# Mutations in a nanobody designed against an aldehyde-activating protein

The target was an aldehyde-activating protein from Alphaproteobacteria.

Target sequence: MIRTSCHCAAVGFEIETAPAEVTQCNCSICRRYGVLWAYYPLGAVRRVEDGPTDTYEWDDRSIAFHRCRACGCVTHWSANDPARDKIGINARLMEPRVIAQARIRHLDGAVTERYVDEPNPDAL

Starting nanobody (numbered sequentially, not by an antibody scheme): QLQLVESGGGLVQAGGSLRLSCTASGSVNNMGWFRQGPGKEREFVAYIQDIGGTTYYADSVKGRFTISRDNAKNTLYLQMNSLKSEDTAVYYCAADNEYNPADYVWGKGTRVTVSS

In silico complex, binder last:
Amino acid sequence: MIRTSCHCAAVGFEIETAPAEVTQCNCSICRRYGVLWAYYPLGAVRRVEDGPTDTYEWDDRSIAFHRCRACGCVTHWSANDPARDKIGINARLMEPRVIAQARIRHLDGAVTERYVDEPNPDAL
Amino acid sequence: QLQLVESGGGLVQAGGSLRLSCTASGSVNNMGWFRQGPGKEREFVAYIQDIGGTTYYADSVKGRFTISRDNAKNTLYLQMNSLKSEDTAVYYCAADNEYNPADYVWGKGTRVTVSS
């Protein structure tokens, strides 16, 4: 069982098994957040601390990025269409040992919108 | 234009078993099964990650269903044992969408009917 927690512990999620992979996206917002995403169906993730978050949307506004209202940690993104049944968890809120065991995948969200073998420094 | 095609659905008696398959038209990363019962919203059933083969199950199917994949065949499986009438649903294969992480690519679905 793996937990995420923002710094002040107001917002947290629980997942039965450590993620085997996480995504580093280089798009404008993700590079500024410094986030590693772990993607799941909503039913695979349980919200264990249900404190308030504030949201930010940009681009096509298909998702909302959440941050803890108290401490400001980016916690997750949610899909604005509930039929998508998907959530992105900020894996940096897991214990560091969990991330150390995960493969980092690189998503070129800034240009091609495809996964790549190595980050493109010219797109950063 | 990844395409997912499910098969293996049918009519089965309660307590019986059924194996669903989903063949992808190309290489896929993470995949899962969802289902929609009569008059219900679509719900999560099982999910498997490409790397490491990590699996996740809805509580309602744990111990009865097993998700697996054969990457050489681009095929996802769902072994369903000890079937109950509440498992009656259209079962959908889903794959992570590499162009939009907020979405899945969905199959057309295969119908499973569990009779008493």

All structures and binding outcomes described here were computed, and none was tested by experiment.

Design 1. I51Y replaced a binder isoleucine that lay against target A20 and R103. There was reason to expect that the mutation made binding stronger, and the design became the running best. The tyrosine kept both contacts and also reached target E21, which gained a hydrogen bond from binder N29. The broader side chain probably covered this patch better, outweighing the hydrogen bonds lost by binder Q49 and Y99.

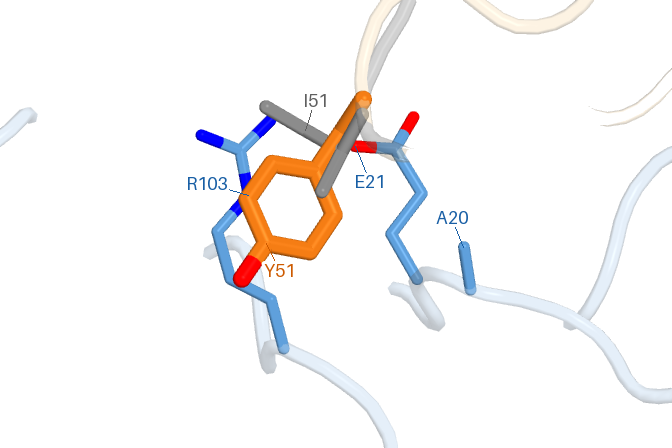
I51Y, with the old side chain in gray, the new one in orange and target A20, E21 and R103 in blue. Here and below, any dashes link polar atoms that lie close in one sampled model; the discussion ignores those that don't recur across predictions.

Design 2. Y47R replaced a binder tyrosine that rested on target P41. In summary, the prediction was a large setback, and the mutation was dropped. The arginine still touched target P41 and added a hydrogen bond to the backbone of target Y39. Aromatic rings stack well on proline, and a flexible, charged side chain was probably a poor substitute despite the extra bond.

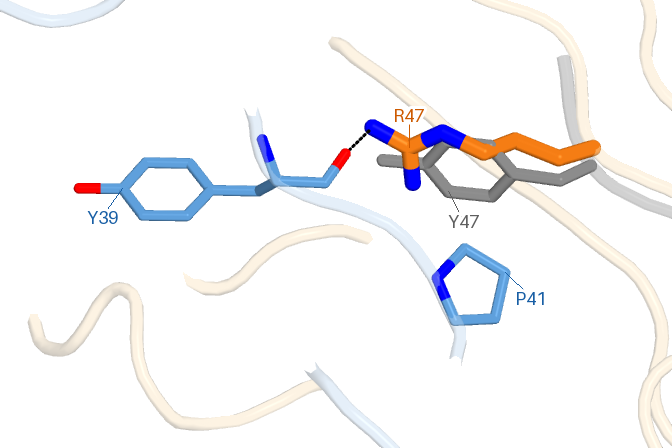
Y47R beside target Y39 and P41.

Design 3. Y99D changed a binder tyrosine that leaned on target R114. Predicted affinity stayed near that of the running best, which was kept. The aspartate only grazed target E113 and R114 and formed no salt bridge, suggesting that the ring had contributed little.

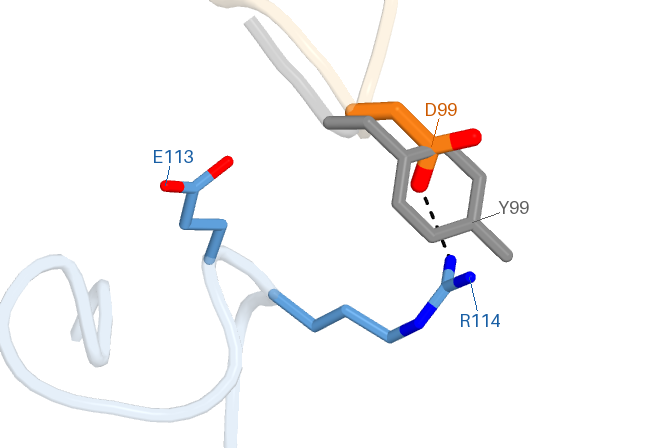
Y99D with target E113 and R114.

Design 4. Y47R/Y99G removed the binder tyrosines that contacted target P41 and R114, respectively. There was reason to expect much weaker binding than with the running best, and the pair was discarded. The binder could not be placed reliably, so no new contacts could be assigned. Y47R had been very costly alone and could have accounted for the result.

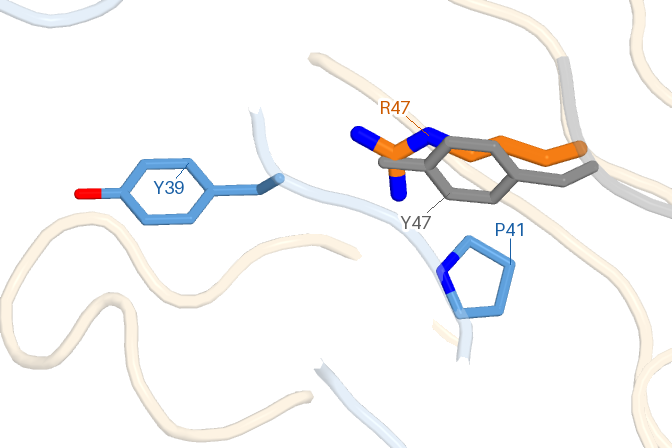
The Y47R mutation of Y47R/Y99G, with target Y39 and P41.

Design 5. A102L enlarged a binder alanine that touched target W77. The prediction amounted to a neutral change, and the running best stood. The leucine reached target I63 as well as W77, but binder D103 and Y104 lost hydrogen bonds to target K86 and D85, respectively. The added hydrophobic contact may have been offset by this disturbance of its neighbors.

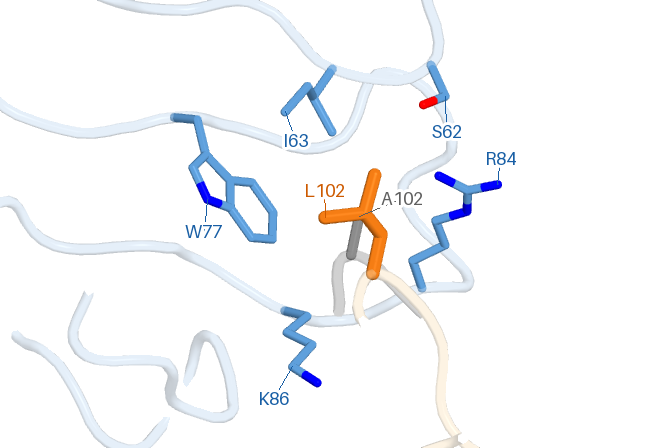
A102L among target S62, I63, W77, R84 and K86.

Design 6. Y47I/E98V altered the binder tyrosine on target P41 and a glutamate that formed a salt bridge with target R105 and lay against Y115. Predicted affinity fell far below that of the running best, and neither mutation was kept. The isoleucine still met target P41, whereas the valine only brushed target L107 and E113. Binder N29 and R42 also lost hydrogen bonds. Removal of the ring, the salt bridge or both could have been responsible.

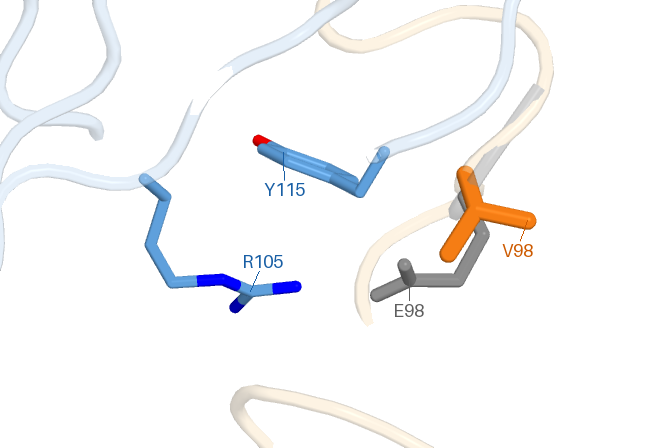
The E98V mutation of Y47I/E98V, with target R105 and Y115.

Design 7. Y51F removed the hydroxyl from the binder tyrosine that covered target A20, E21 and R103. Binding was expected to be neither stronger nor weaker, and the running best kept its tyrosine. Phenylalanine made the same contacts, so the hydroxyl appeared dispensable.

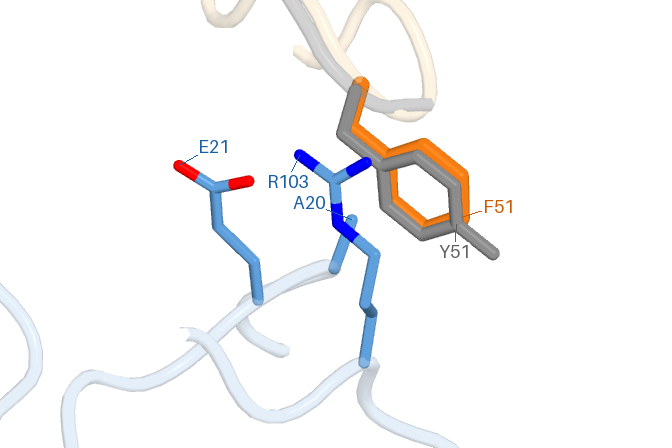
Y51F with target A20, E21 and R103.

Design 8. Y99L/Y104L replaced two binder tyrosines: Y99 touched target R114, while Y104 lay against target R84 and K86 and hydrogen-bonded to the D85 backbone. Overall, the prediction was a setback, and the pair was dropped. Binder L99 preserved the contact at its position, but L104 retained only target K86, and binder D103 lost its backbone hydrogen bond to that lysine. Thinner coverage around position 104 was a plausible cause, although neither leucine was tested alone.

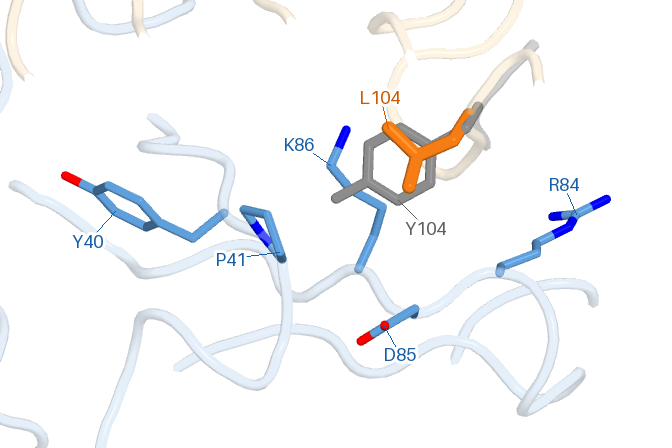
The Y104L mutation of Y99L/Y104L, with target P41, R84, D85 and K86.

Design 9. P101D/Y104R changed the same binder Y104 together with a proline that contacted target Y39 and L107 and bonded through its backbone to K86. Modelled affinity was greatly diminished versus the running best, which remained in place. Binder D101 gained a salt bridge with target R105 but sat near target E21. Binder R104 bonded to the backbone of target R84 and D85 but approached K86. Each new charge thus met a like charge, and repulsion may have outweighed the new bonds.

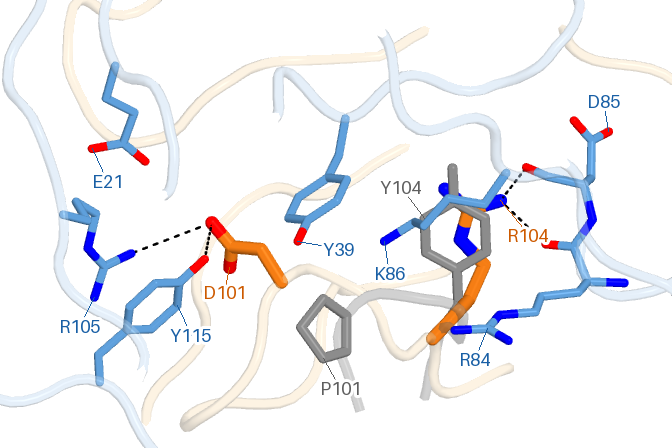
P101D/Y104R with target E21, Y39, R84, D85, K86, R105 and Y115.

Design 10. Y51S put a serine in place of the binder ring lying over target A20, E21 and R103. There was reason to expect weaker binding, and the running best was unchanged. The serine scarcely reached those residues. Binder Q49 recovered its hydrogen bond to the backbone of target A20, but this apparently did not make up for the lost packing.

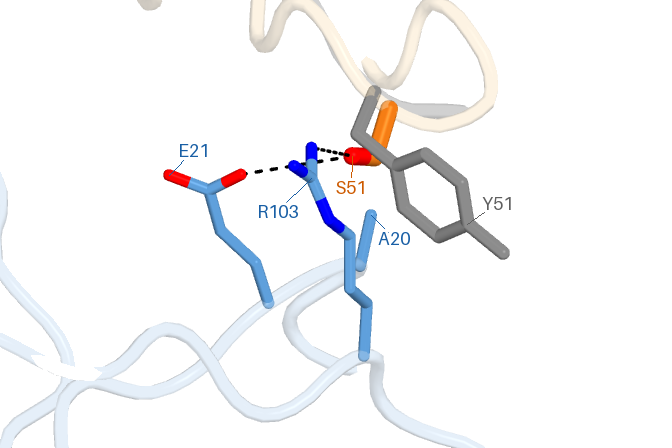
Y51S with target A20, E21 and R103.

Design 11. N29S/N30L replaced two binder asparagines, of which N29 hydrogen-bonded to target E21 and N30 lightly touched it. The computed result was a large setback, and both asparagines were retained. Neither new residue held a steady contact with the target. An amide can donate a hydrogen bond to a carboxylate, whereas serine was perhaps too short and the leucine side chain had no donor.

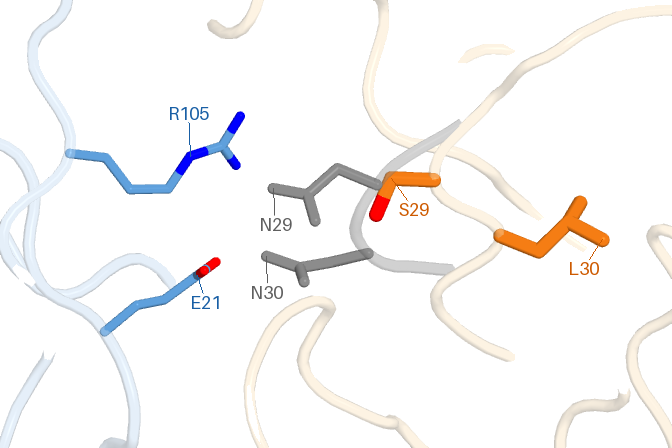
N29S/N30L with target E21 and R105.

Design 12. T54V/Y104F altered a binder threonine on target T17 and the tyrosine that engaged target R84, D85 and K86. Predicted affinity improved over the running best, and both mutations were carried forward with I51Y. The valine stayed on target T17. The phenylalanine gave up the hydrogen bond and the contact with target R84, settling against P41, D85 and K86. Each mutation removed a hydroxyl, which may have made burial easier, but their contributions could not be separated.

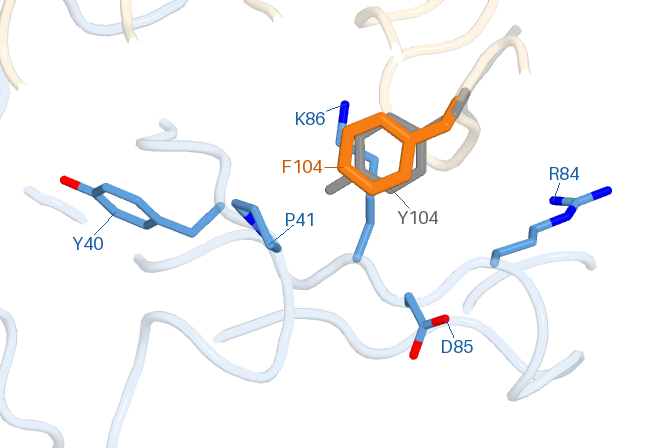
The Y104F mutation of T54V/Y104F, with target P41, R84, D85 and K86.

Design 13. Y51D replaced the binder tyrosine that now touched target A20 and R103. There was reason to expect about the same binding as with the running best, so the mutation was not adopted. The aspartate made no lasting contact, but binder D50 formed a salt bridge with target R103, binder V54 reached target A20, and binder Y56 bonded to the backbone of target A18. These gains probably compensated for the missing ring.

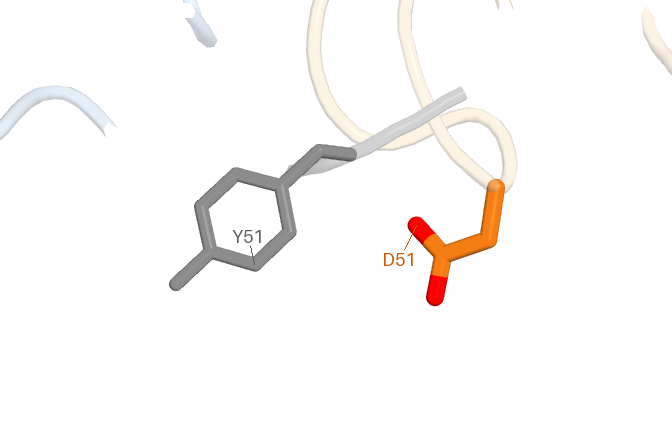
Y51D, with the old binder laid onto the new pose and no target residue close enough to draw.

Design 14. E98V, this time alone, removed the binder glutamate that paired with target R105 and rested on Y115. In summary, a setback was predicted, and the glutamate stayed. The valine kept the contact with target Y115 but could not form the salt bridge, which pointed to the charge as the useful feature.

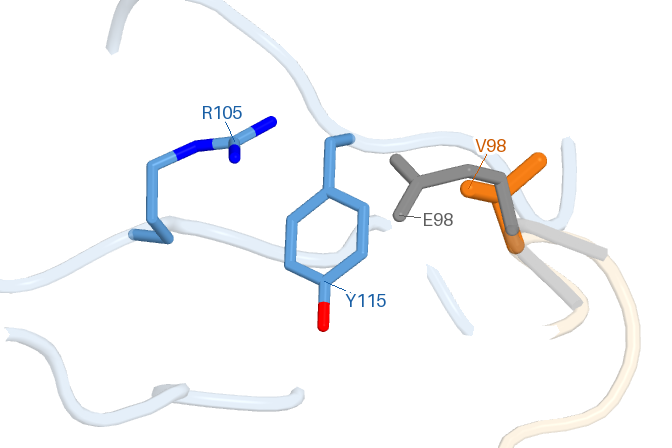
E98V with target R105 and Y115.

Design 15. F104R replaced the binder ring set against target P41, D85 and K86. Computed affinity dropped sharply from the running best, and the mutation was rejected. As in design 9, the arginine bonded to the backbone of target R84 and D85 while lying close to the positive K86. Binder N29 and N30 also lost their hydrogen bonds to target E21. Lost ring packing combined with repulsion was the likely explanation.

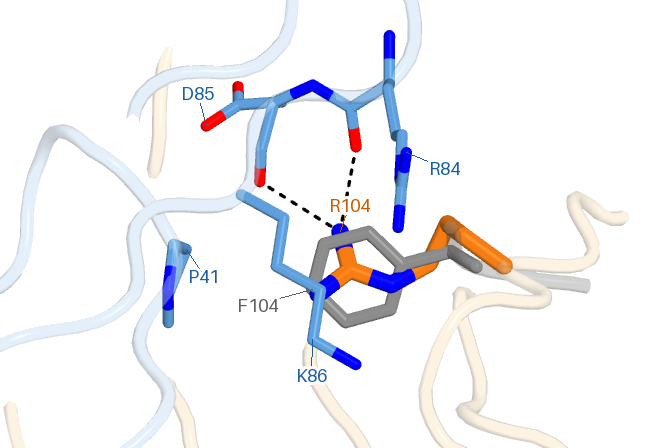
F104R with target P41, R84, D85 and K86.

Design 16. Y99D was made again, now in the running best from design 12, where binder Y99 still leaned on target R114. The expectation was of neither stronger nor weaker binding, and the tyrosine was left in place. The aspartate once more made only glancing contact with target E113 and R114, consistent with a peripheral position.

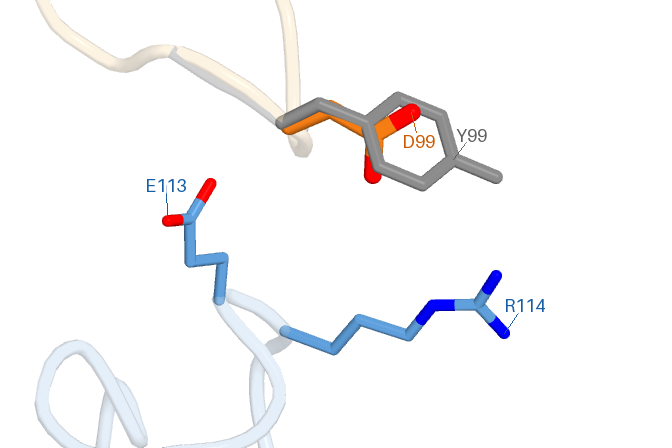
Y99D beside target E113 and R114.

Design 17. Q49A/F104Y shortened a binder glutamine that skimmed target P19, A20, Y39 and Y40, and restored the hydroxyl to the ring on target P41, D85 and K86. The prediction amounted to a setback, and the pair was not kept. The alanine had no stable contact, and the tyrosine returned to target R84 and K86, leaving P41. This agreed with a preference for phenylalanine, though the loss of the glutamine could also have mattered.

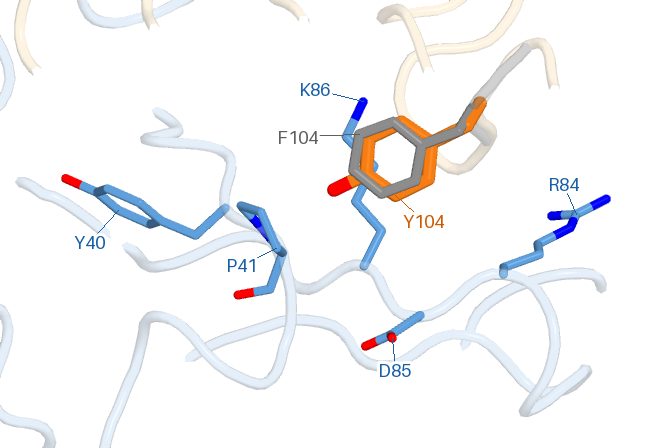
The F104Y mutation of Q49A/F104Y, with target P41, R84, D85 and K86.

Design 18. G52R/A102T changed a binder glycine that just reached target A20 and the alanine on target W77. Predicted affinity rose above that of the running best, and both mutations were adopted. The arginine hydrogen-bonded to the backbone of target Q101. The threonine contacted target I63 and W77, as leucine had, but also hydrogen-bonded to R84 and left the bond between binder D103 and target K86 intact. Either mutation, or both, may have supplied the gain.

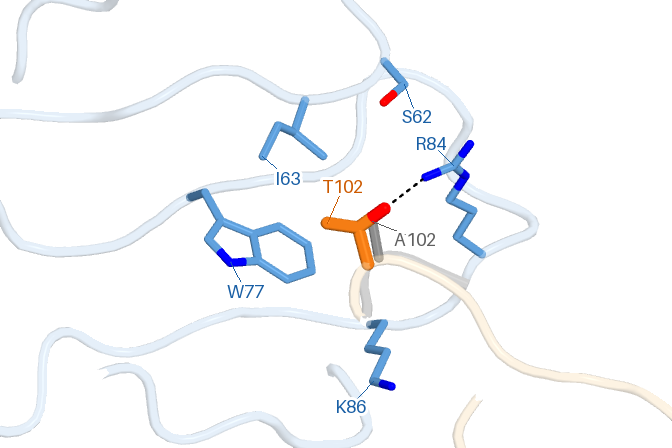
The A102T mutation of G52R/A102T, with target I63, W77, R84 and K86.

Design 19. P101W/F104V replaced the binder proline that sat against target Y39, L107 and Y115 and bonded through its backbone to K86, along with the phenylalanine on target P41 and K86. There was reason to expect far weaker binding, and the running best was kept. No reliable arrangement of the complex emerged, so contacts could not explain the result. Tryptophan may have been too bulky, or valine too small to replace the ring.

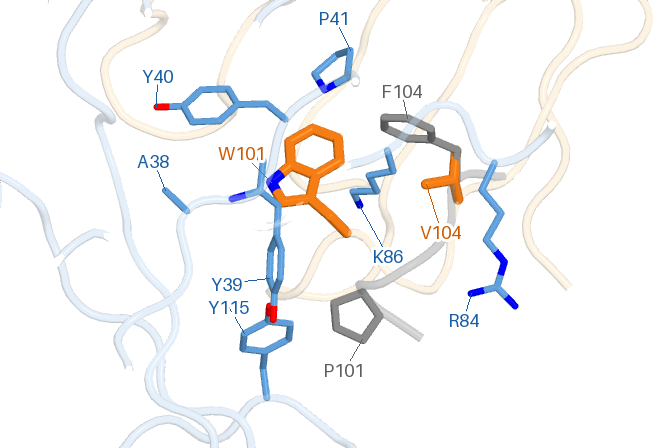
P101W/F104V laid onto the earlier design's pose, with target Y39, P41, R84, K86 and Y115.

The best design overall was design 18, carrying I51Y/G52R/T54V/A102T/Y104F. It was predicted to bind far better than the starting nanobody, and its interface was modelled with confidence.

Final sequence: QLQLVESGGGLVQAGGSLRLSCTASGSVNNMGWFRQGPGKEREFVAYIQDYRGVTYYADSVKGRFTISRDNAKNTLYLQMNSLKSEDTAVYYCAADNEYNPTDFVWGKGTRVTVSS

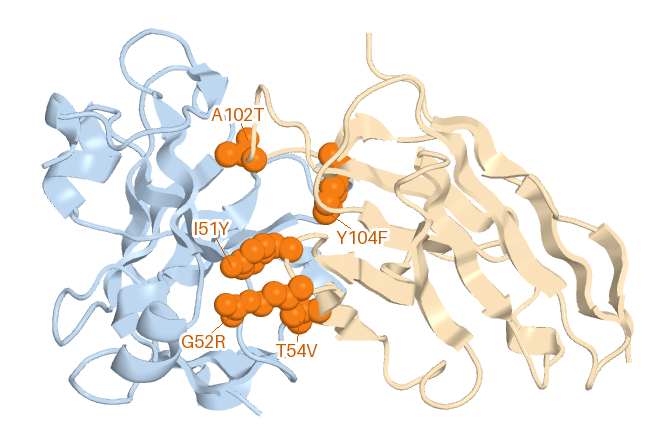
The final complex, with the target in pale blue, the binder in pale orange and the side chains that differ from the start as orange spheres.

The predictions favored a binder that covered target P41 with aromatic rings. Binder Y47 and F104 did so, alongside F34 and F44, which were never varied. They also favored matched polar partners: binder N29 and N30 for target E21, and an acidic residue at binder position 98 for target R105. A ring at binder position 51 suited target A20 and R103, although aspartate was tolerated when neighboring residues gained contacts. Binder V54 with F104, and R52 with T102, were favored as pairs, the latter adding hydrogen bonds to target Q101 and R84. Binder position 99 appeared to matter little.

The predictions disfavored arginine at binder positions 47 and 104, serine at 51 and valine at 98. Every design that removed the ring at 47 or 104 fared worse, as did both that replaced binder P101, though that proline was never changed alone. Against this target, new hydrogen bonds were not predicted to repay the loss of a ring on its P41, particularly when the replacement brought a positive charge close to its K86.